Side-chain swaps in a minibinder against a bacterial globin-sensor protein

The target was a bacterial globin-sensor domain-containing protein.

Target sequence: MGQDIFAQLVRGISIGKLKTYQIYEGFKVRAHLHKVNTEILRKAVPRFWARLEEGDEDFAKDLAQAVLVSHLDMITAVLDFLGIPHENGFFAKDMDAKPYFTEGWESRVIEKFRSVYPEALLLFYINHLRWEVLGATEAYVSVSPGPA

Starting binder sequence: SRAFRRRLRRLRDKARRRVRILRENLGKFGSLSEEEKEEFISDVESLKFATPALVNFYVLPNPEDNSPEVRKLIKEILELRNEFKEIIDEMRAQ

Co-folded model of the target and the binder:
Amino acid sequence: MGQDIFAQLVRGISIGKLKTYQIYEGFKVRAHLHKVNTEILRKAVPRFWARLEEGDEDFAKDLAQAVLVSHLDMITAVLDFLGIPHENGFFAKDMDAKPYFTEGWESRVIEKFRSVYPEALLLFYINHLRWEVLGATEAYVSVSPGPA
Amino acid sequence: SRAFRRRLRRLRDKARRRVRILRENLGKFGSLSEEEKEEFISDVESLKFATPALVNFYVLPNPEDNSPEVRKLIKEILELRNEFKEIIDEMRAQ
């Protein structure tokens, strides 16, 4: 089921990372939680999905941030591989990152990292970069992009 | 899936309304005081147009549904989000 992938992303949220990057309280409030721990997140998965289905964009933004911040190891590996400047997985405030994304970068990332990180997580980050950084208007489809 | 496409259609309609509202109010922006301009930009940004994050979650469980309708809906949504940002950027440049 596709919702198993969503549950995996939610359960993978790192409380330590939320605190380290000072987004724990904001996430807790937006998520309508008294506290954040592994069991509470597991139980909240159906309610989180329902909020997304209702079109709660503010929650979607905070949830996406929580997911991505929990995977900064993957993010820094990807950006290092692509040769893109960053500070612990974050672009500098006024940096234009667009010139650093060369043709075929999506397939190269997948080829390099699909054996290291879950492919769904890689695709989630790839589409984040395409849409939030590059202003692209298409989804990157999950076909095998490597071989012709 | 039918539910996936329905969610995308609702998001597309919401994005159209947001851009339309912003365009309708753009003509008034130039005549505002500096304090009024800041309040207007703050109000517009509070609409929290975080559509790409929502699309990303919608796509996640539907990796194989890339029909022409799905692709067209995603394109329209993201183009509208880009247009919204461009208008905000133009207002800040004034």

All structures and effects on binding described here were inferred by computation, and none was measured.

The first candidate carried Pro61→Ala in the binder's second helix and was more likely to bind, by the model. Alanine lay against target Gly2 and Trp49, just as proline had. Further along the helix, binder Phe49 settled against target Lys61, Ala64 and Gln65, while binder Ala50 and Thr51 lost their backbone hydrogen bonds to target Glu57. Proline strains a helix, so its removal may have let this one seat differently. This candidate became the working design.

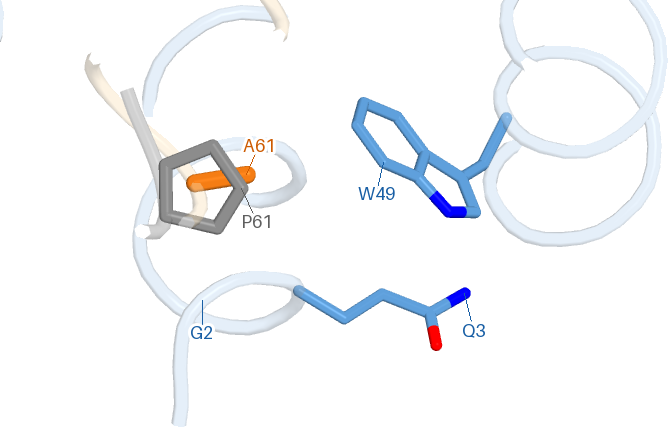
Pro61→Ala beside target Gly2, Gln3 and Trp49, with the old side chain in gray, the new one in orange and target residues in blue. Only one of the repeated predictions is pictured each time, with dashes for its possible hydrogen bonds; a bond that most other predictions lack is treated as absent in the text.

Lys14→Leu in the first helix, combined with Asn56→Ala and Leu60→Ile in the second, was predicted to be harmful. Lys14 had formed a salt bridge with target Glu57 and a hydrogen bond to the backbone of target Gly55, whereas leucine only grazed Glu57. Ala56 still touched target Phe124 but lacked asparagine's hydrogen bonds to that residue's backbone and to target Asn127. Ile60 exchanged target Leu123 for Ile5 and Leu9. The lost polar bonds were a plausible cause, although no swap was tested alone. None was kept.

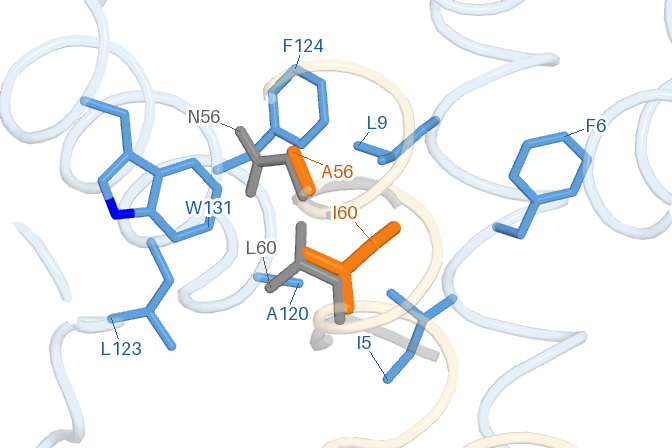
Leu60→Ile and Asn56→Ala among target Ile5, Phe6, Leu9, Ala120, Leu123, Phe124 and Trp131.

Arg10→Lys, in the first helix, was predicted to be harmless. Arginine had only brushed target Glu53, and lysine similarly brushed target Glu54. Exchanging one positive side chain for another at the edge of the interface apparently mattered little, and the working design retained arginine.

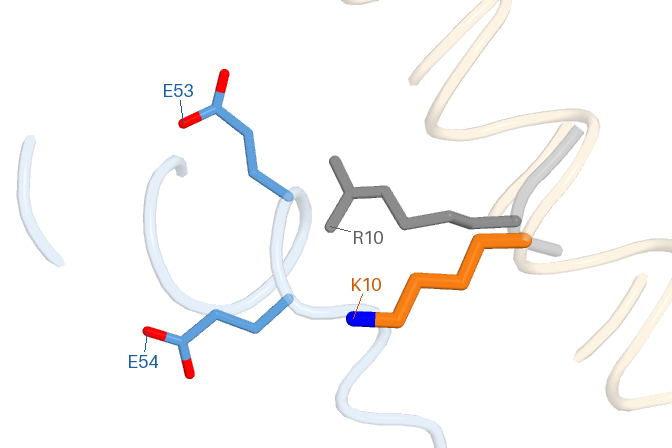
Arg10→Lys near target Glu53 and Glu54.

The next candidate joined Ala53→Asp and Ala61→Gly in the second helix with Asn66→His in a loop. By the model, it was far less likely to bind. Where Ala53 had made light contact, aspartate pressed against target Ala60, Lys61 and Ala64 and brought a negative charge close to target Glu132. Gly61 largely lost alanine's contact with target Gly2 and Trp49, His66 found no stable partner, and binder Phe49 lost its packing. Charge repulsion and a helix loosened by glycine could both have contributed. The candidate was discarded.

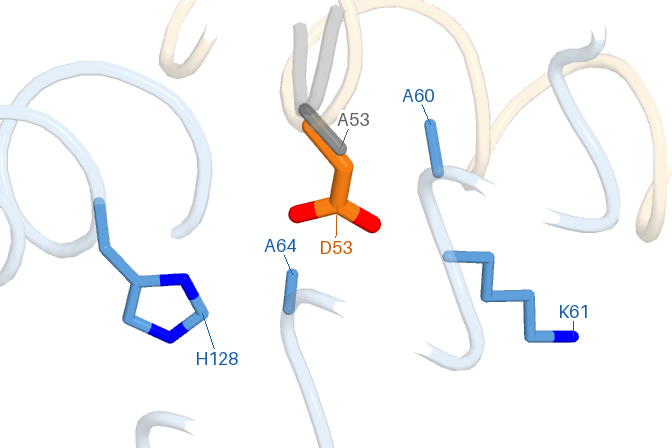
Ala53→Asp with target Ala60, Lys61, Ala64 and His128.

In the first helix, Arg7→Leu was predicted to be tolerated. Leucine preserved the packing against target Glu53 but gave up the salt bridge to it, which suggested that this charge pair contributed little. With nothing gained, Arg7 stayed.

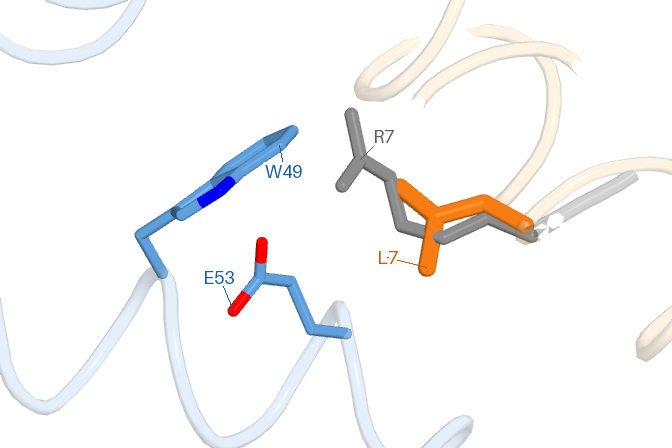
Arg7→Leu beside target Trp49 and Glu53.

Leu47→Val, in the second helix, was predicted to be damaging. Leucine had only skimmed target Glu57, and valine made no lasting contact, so the local change explained little. However, binder Phe49 came away from target Lys61, Ala64 and Gln65, and binder Thr51 gained a hydrogen bond to target Glu57. Valine branches close to the backbone and suits helices less well than leucine, so it may have shifted the helix in this design. Leucine was retained.

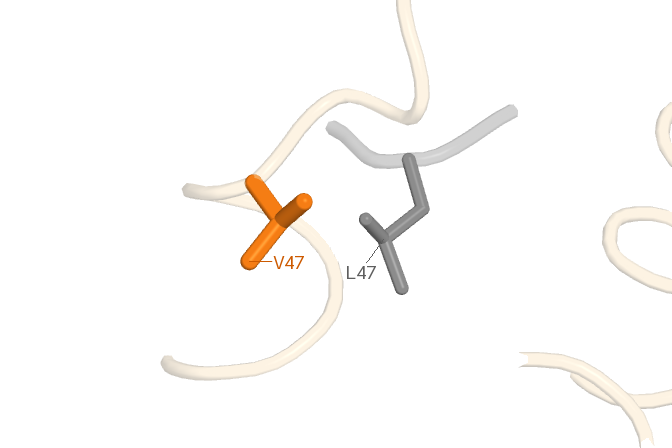
Leu47→Val, with the old binder overlaid on the new pose and no target residue near enough to draw.

Also in the second helix, Pro52→Leu left the design about as likely to bind, by the model. Proline had rested on target Trp131, and leucine reached target Glu132 as well. Meanwhile, binder Arg81 lost its packing on Trp131 and moved a hydrogen bond from the backbone of target Ala136 to that of Glu132. These gains and losses may have cancelled, and the swap was not adopted.

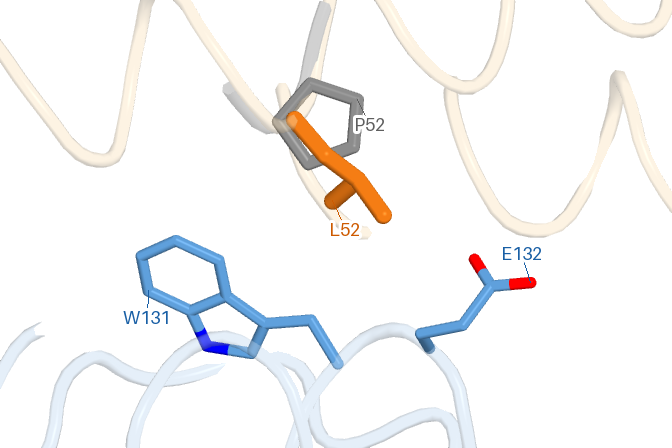
Pro52→Leu next to target Trp131 and Glu132.

Ala50→Leu, in the same helix, was predicted to be harmful. Alanine's packing against target Glu57 gave way to a hydrogen bond from the binder backbone, and binder Phe49 again lost its seat on target Lys61, Ala64 and Gln65. The larger side chain probably could not fit without moving the helix. The working design was unchanged.

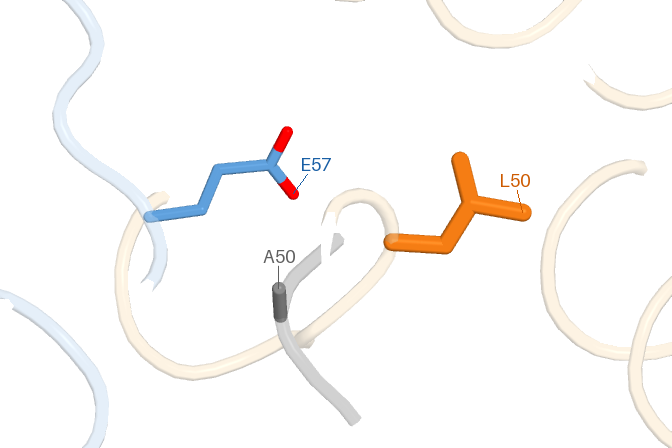
Ala50→Leu near target Glu57, with the old binder overlaid on the new pose.

Ala50→Gly, Pro52→Ala and Tyr58→Phe, all in the second helix, were together predicted to be advantageous. Gly50 and Ala52 made only faint contact where their predecessors had rested on target Glu57 and Trp131, respectively. Tyr58 had touched target Leu52 and hydrogen-bonded to its backbone. Phenylalanine, lacking the hydroxyl, lost that bond but nestled against target Trp49, Leu52 and Glu53. A better nonpolar fit, relief of crowding or removal of another helical proline could each have helped, and their effects could not be separated. All three swaps entered the working design.

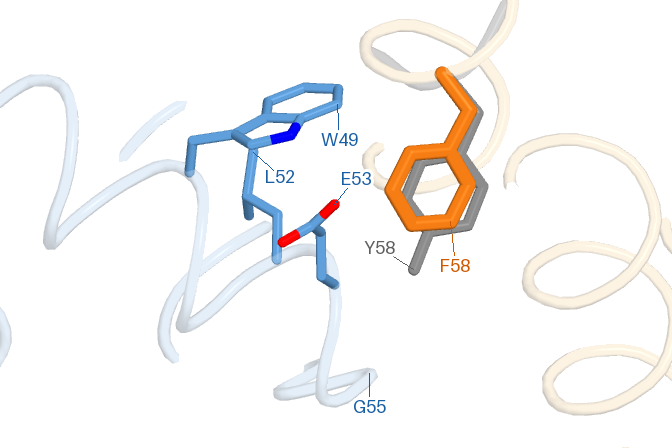
Tyr58→Phe among target Trp49, Leu52, Glu53 and Gly55.

On this new background, Glu79→Thr in the third helix was predicted to be harmless. The shorter threonine scarcely reached target Thr137, against which glutamate had lain, while binder Phe49 gained contact with target Glu132. The packing at binder position 79 seemed dispensable, but the swap offered no advantage and was left out.

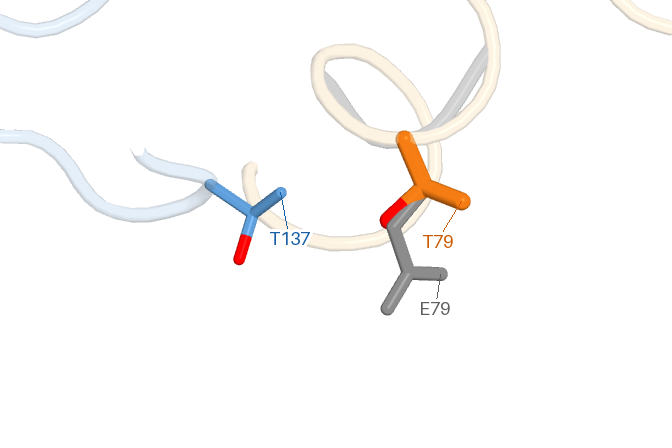
Glu79→Thr beside target Thr137.

Another candidate combined Arg7→Tyr in the first helix, Pro63→Asp in a loop and Leu78→Val in the third helix, a set predicted to be tolerated. Tyr7 replaced the salt bridge to target Glu53 with a hydrogen bond to the backbone of target Leu52. Asp63, like proline, merely brushed target Ile5. Val78 stayed on target Trp131 but touched target Gly135 in place of Thr137 and Glu138. Binder Arg81 lost its salt bridge to target Glu132 as binder Ala52 gained packing there. The exchanges appeared to balance, and none was carried forward.

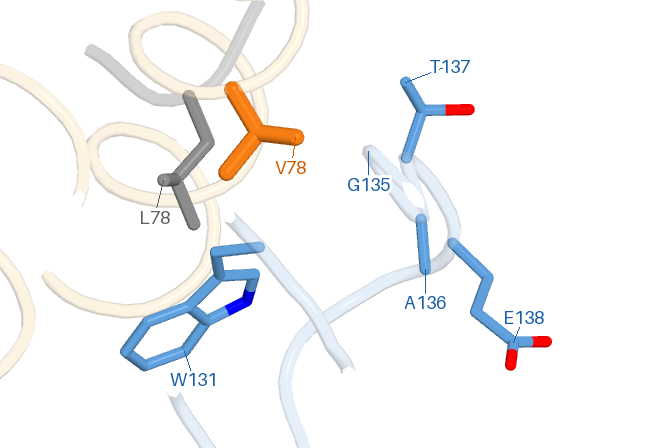
Leu78→Val with target Trp131, Gly135, Ala136, Thr137 and Glu138.

With Leu47→Arg in the second helix, the binder was less likely to bind, by the model. Leucine by now lay against target Glu57, and arginine instead formed a salt bridge with target Asp58. Despite a few new contacts elsewhere, its neighbors in the binder suffered: Ser46 left target Lys61, Lys48 lost a salt bridge to target Glu132, and Phe49 parted from target His128. The new charge pair may have come at the cost of displacing this stretch of helix. The working design kept leucine.

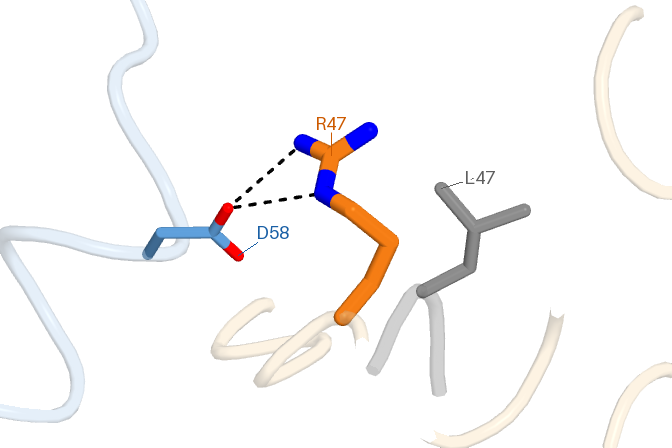
Leu47→Arg near target Asp58, with the old binder overlaid on the new pose.

Lys75→Glu reversed a charge in the third helix and made the design neither more nor less likely to bind, by the model. Glutamate lay against target Thr137, which lysine had hardly touched, while binder Leu78 lost contact with target Glu138. Small packing gains elsewhere brought no net benefit. The position seemed to accept either charge, and lysine remained.

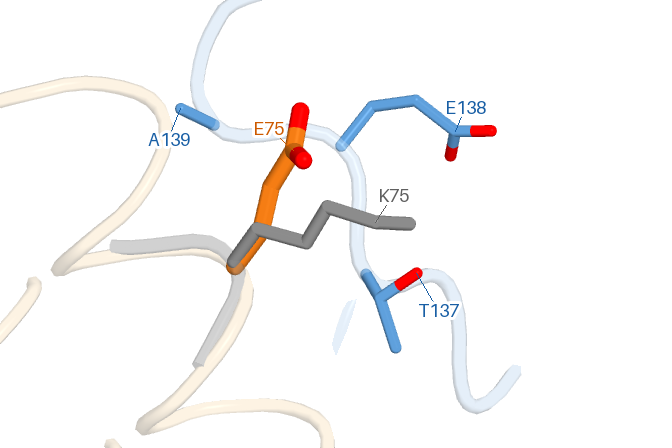
Lys75→Glu beside target Thr137, Glu138 and Ala139.

Ser46→Gly, Leu47→Val and Phe49→Asn, all in the second helix, were jointly predicted to be tolerated. Gly46 and Val47 retained only traces of the earlier contacts with target Lys61 and Glu57, respectively. Asn49 stayed against Lys61 but lost phenylalanine's reach to target Gln65 and His128. The contacts did not explain why these losses cost so little. Valine alone had been unfavorable in an earlier design, so its effect seemed to depend on the surrounding residues, and the Phe49 ring was apparently not essential. These swaps were set aside.

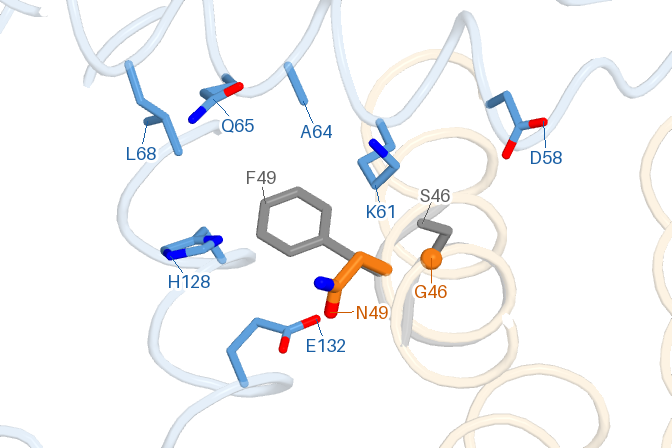
Phe49→Asn and Ser46→Gly among target Asp58, Lys61, Ala64, Gln65, Leu68, His128 and Glu132.

A candidate with Leu47→Thr, Phe58→Thr and Ala61→Leu in the second helix was predicted to be damaging. Neither threonine held a stable contact, so position 47 lost target Glu57 and position 58 lost target Trp49, Leu52 and Glu53. Leu61 remained on Trp49 and touched target Phe6 instead of Gly2. Binder Lys14 and Asn56 also each lost a hydrogen bond. Removing the aromatic ring was a plausible cause, though the other swaps could have contributed. None was adopted.

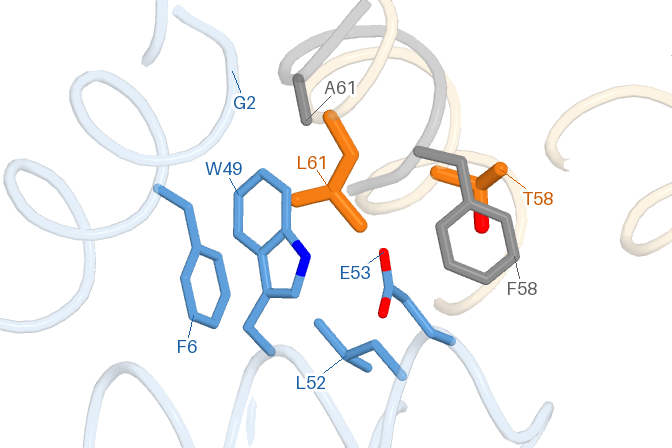
Ala61→Leu and Phe58→Thr with target Gly2, Phe6, Trp49, Leu52 and Glu53.

The best design overall carried Ala50→Gly, Pro52→Ala, Tyr58→Phe and Pro61→Ala. By the model, it was far more likely to bind than the starting binder, and its interface was predicted with confidence.

Final binder sequence: SRAFRRRLRRLRDKARRRVRILRENLGKFGSLSEEEKEEFISDVESLKFGTAALVNFFVLANPEDNSPEVRKLIKEILELRNEFKEIIDEMRAQ

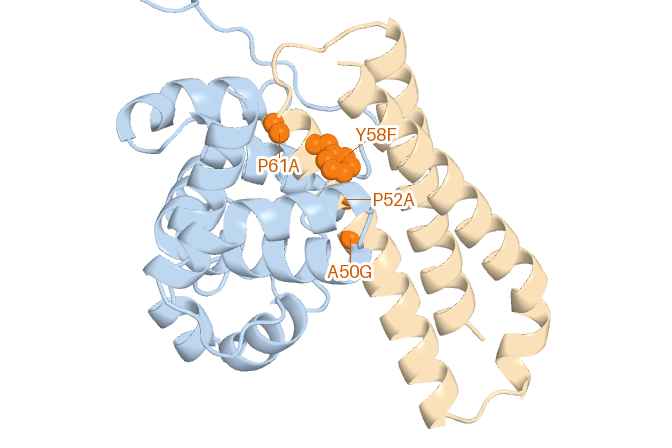
The whole final complex, with the target in pale blue, the binder in pale orange and the side chains that differ from the start as orange spheres.

The predictions favored a binder whose second helix laid nonpolar side chains across the target's hydrophobic surface. Binder Phe57, which was never varied, sat among target Phe6, Leu9, Leu52, Leu63, Ala64 and Phe124, flanked by binder Leu54, Phe58 and Leu60. Polar bonds surrounded this core. Binder Asn56 hydrogen-bonded to target Phe124 and Asn127, while positive side chains met the acidic rim, with binder Lys14 and Arg18 at target Glu57 and binder Lys48 and Arg81 at target Glu132.

On the binder, the favored pattern included small residues at positions 50 and 53, leucine at 47, phenylalanine at 58 and alanine rather than proline at 61. Positions 7, 10, 52, 75 and 79 accepted the single swaps tried. The predictions argued against leucine at 50 and against arginine or a lone valine swap at 47. Less certainly, because the swaps came in groups, they also argued against an acidic residue at 53, stripping the polar groups from 14 and 56, and giving up the aromatic ring at 58.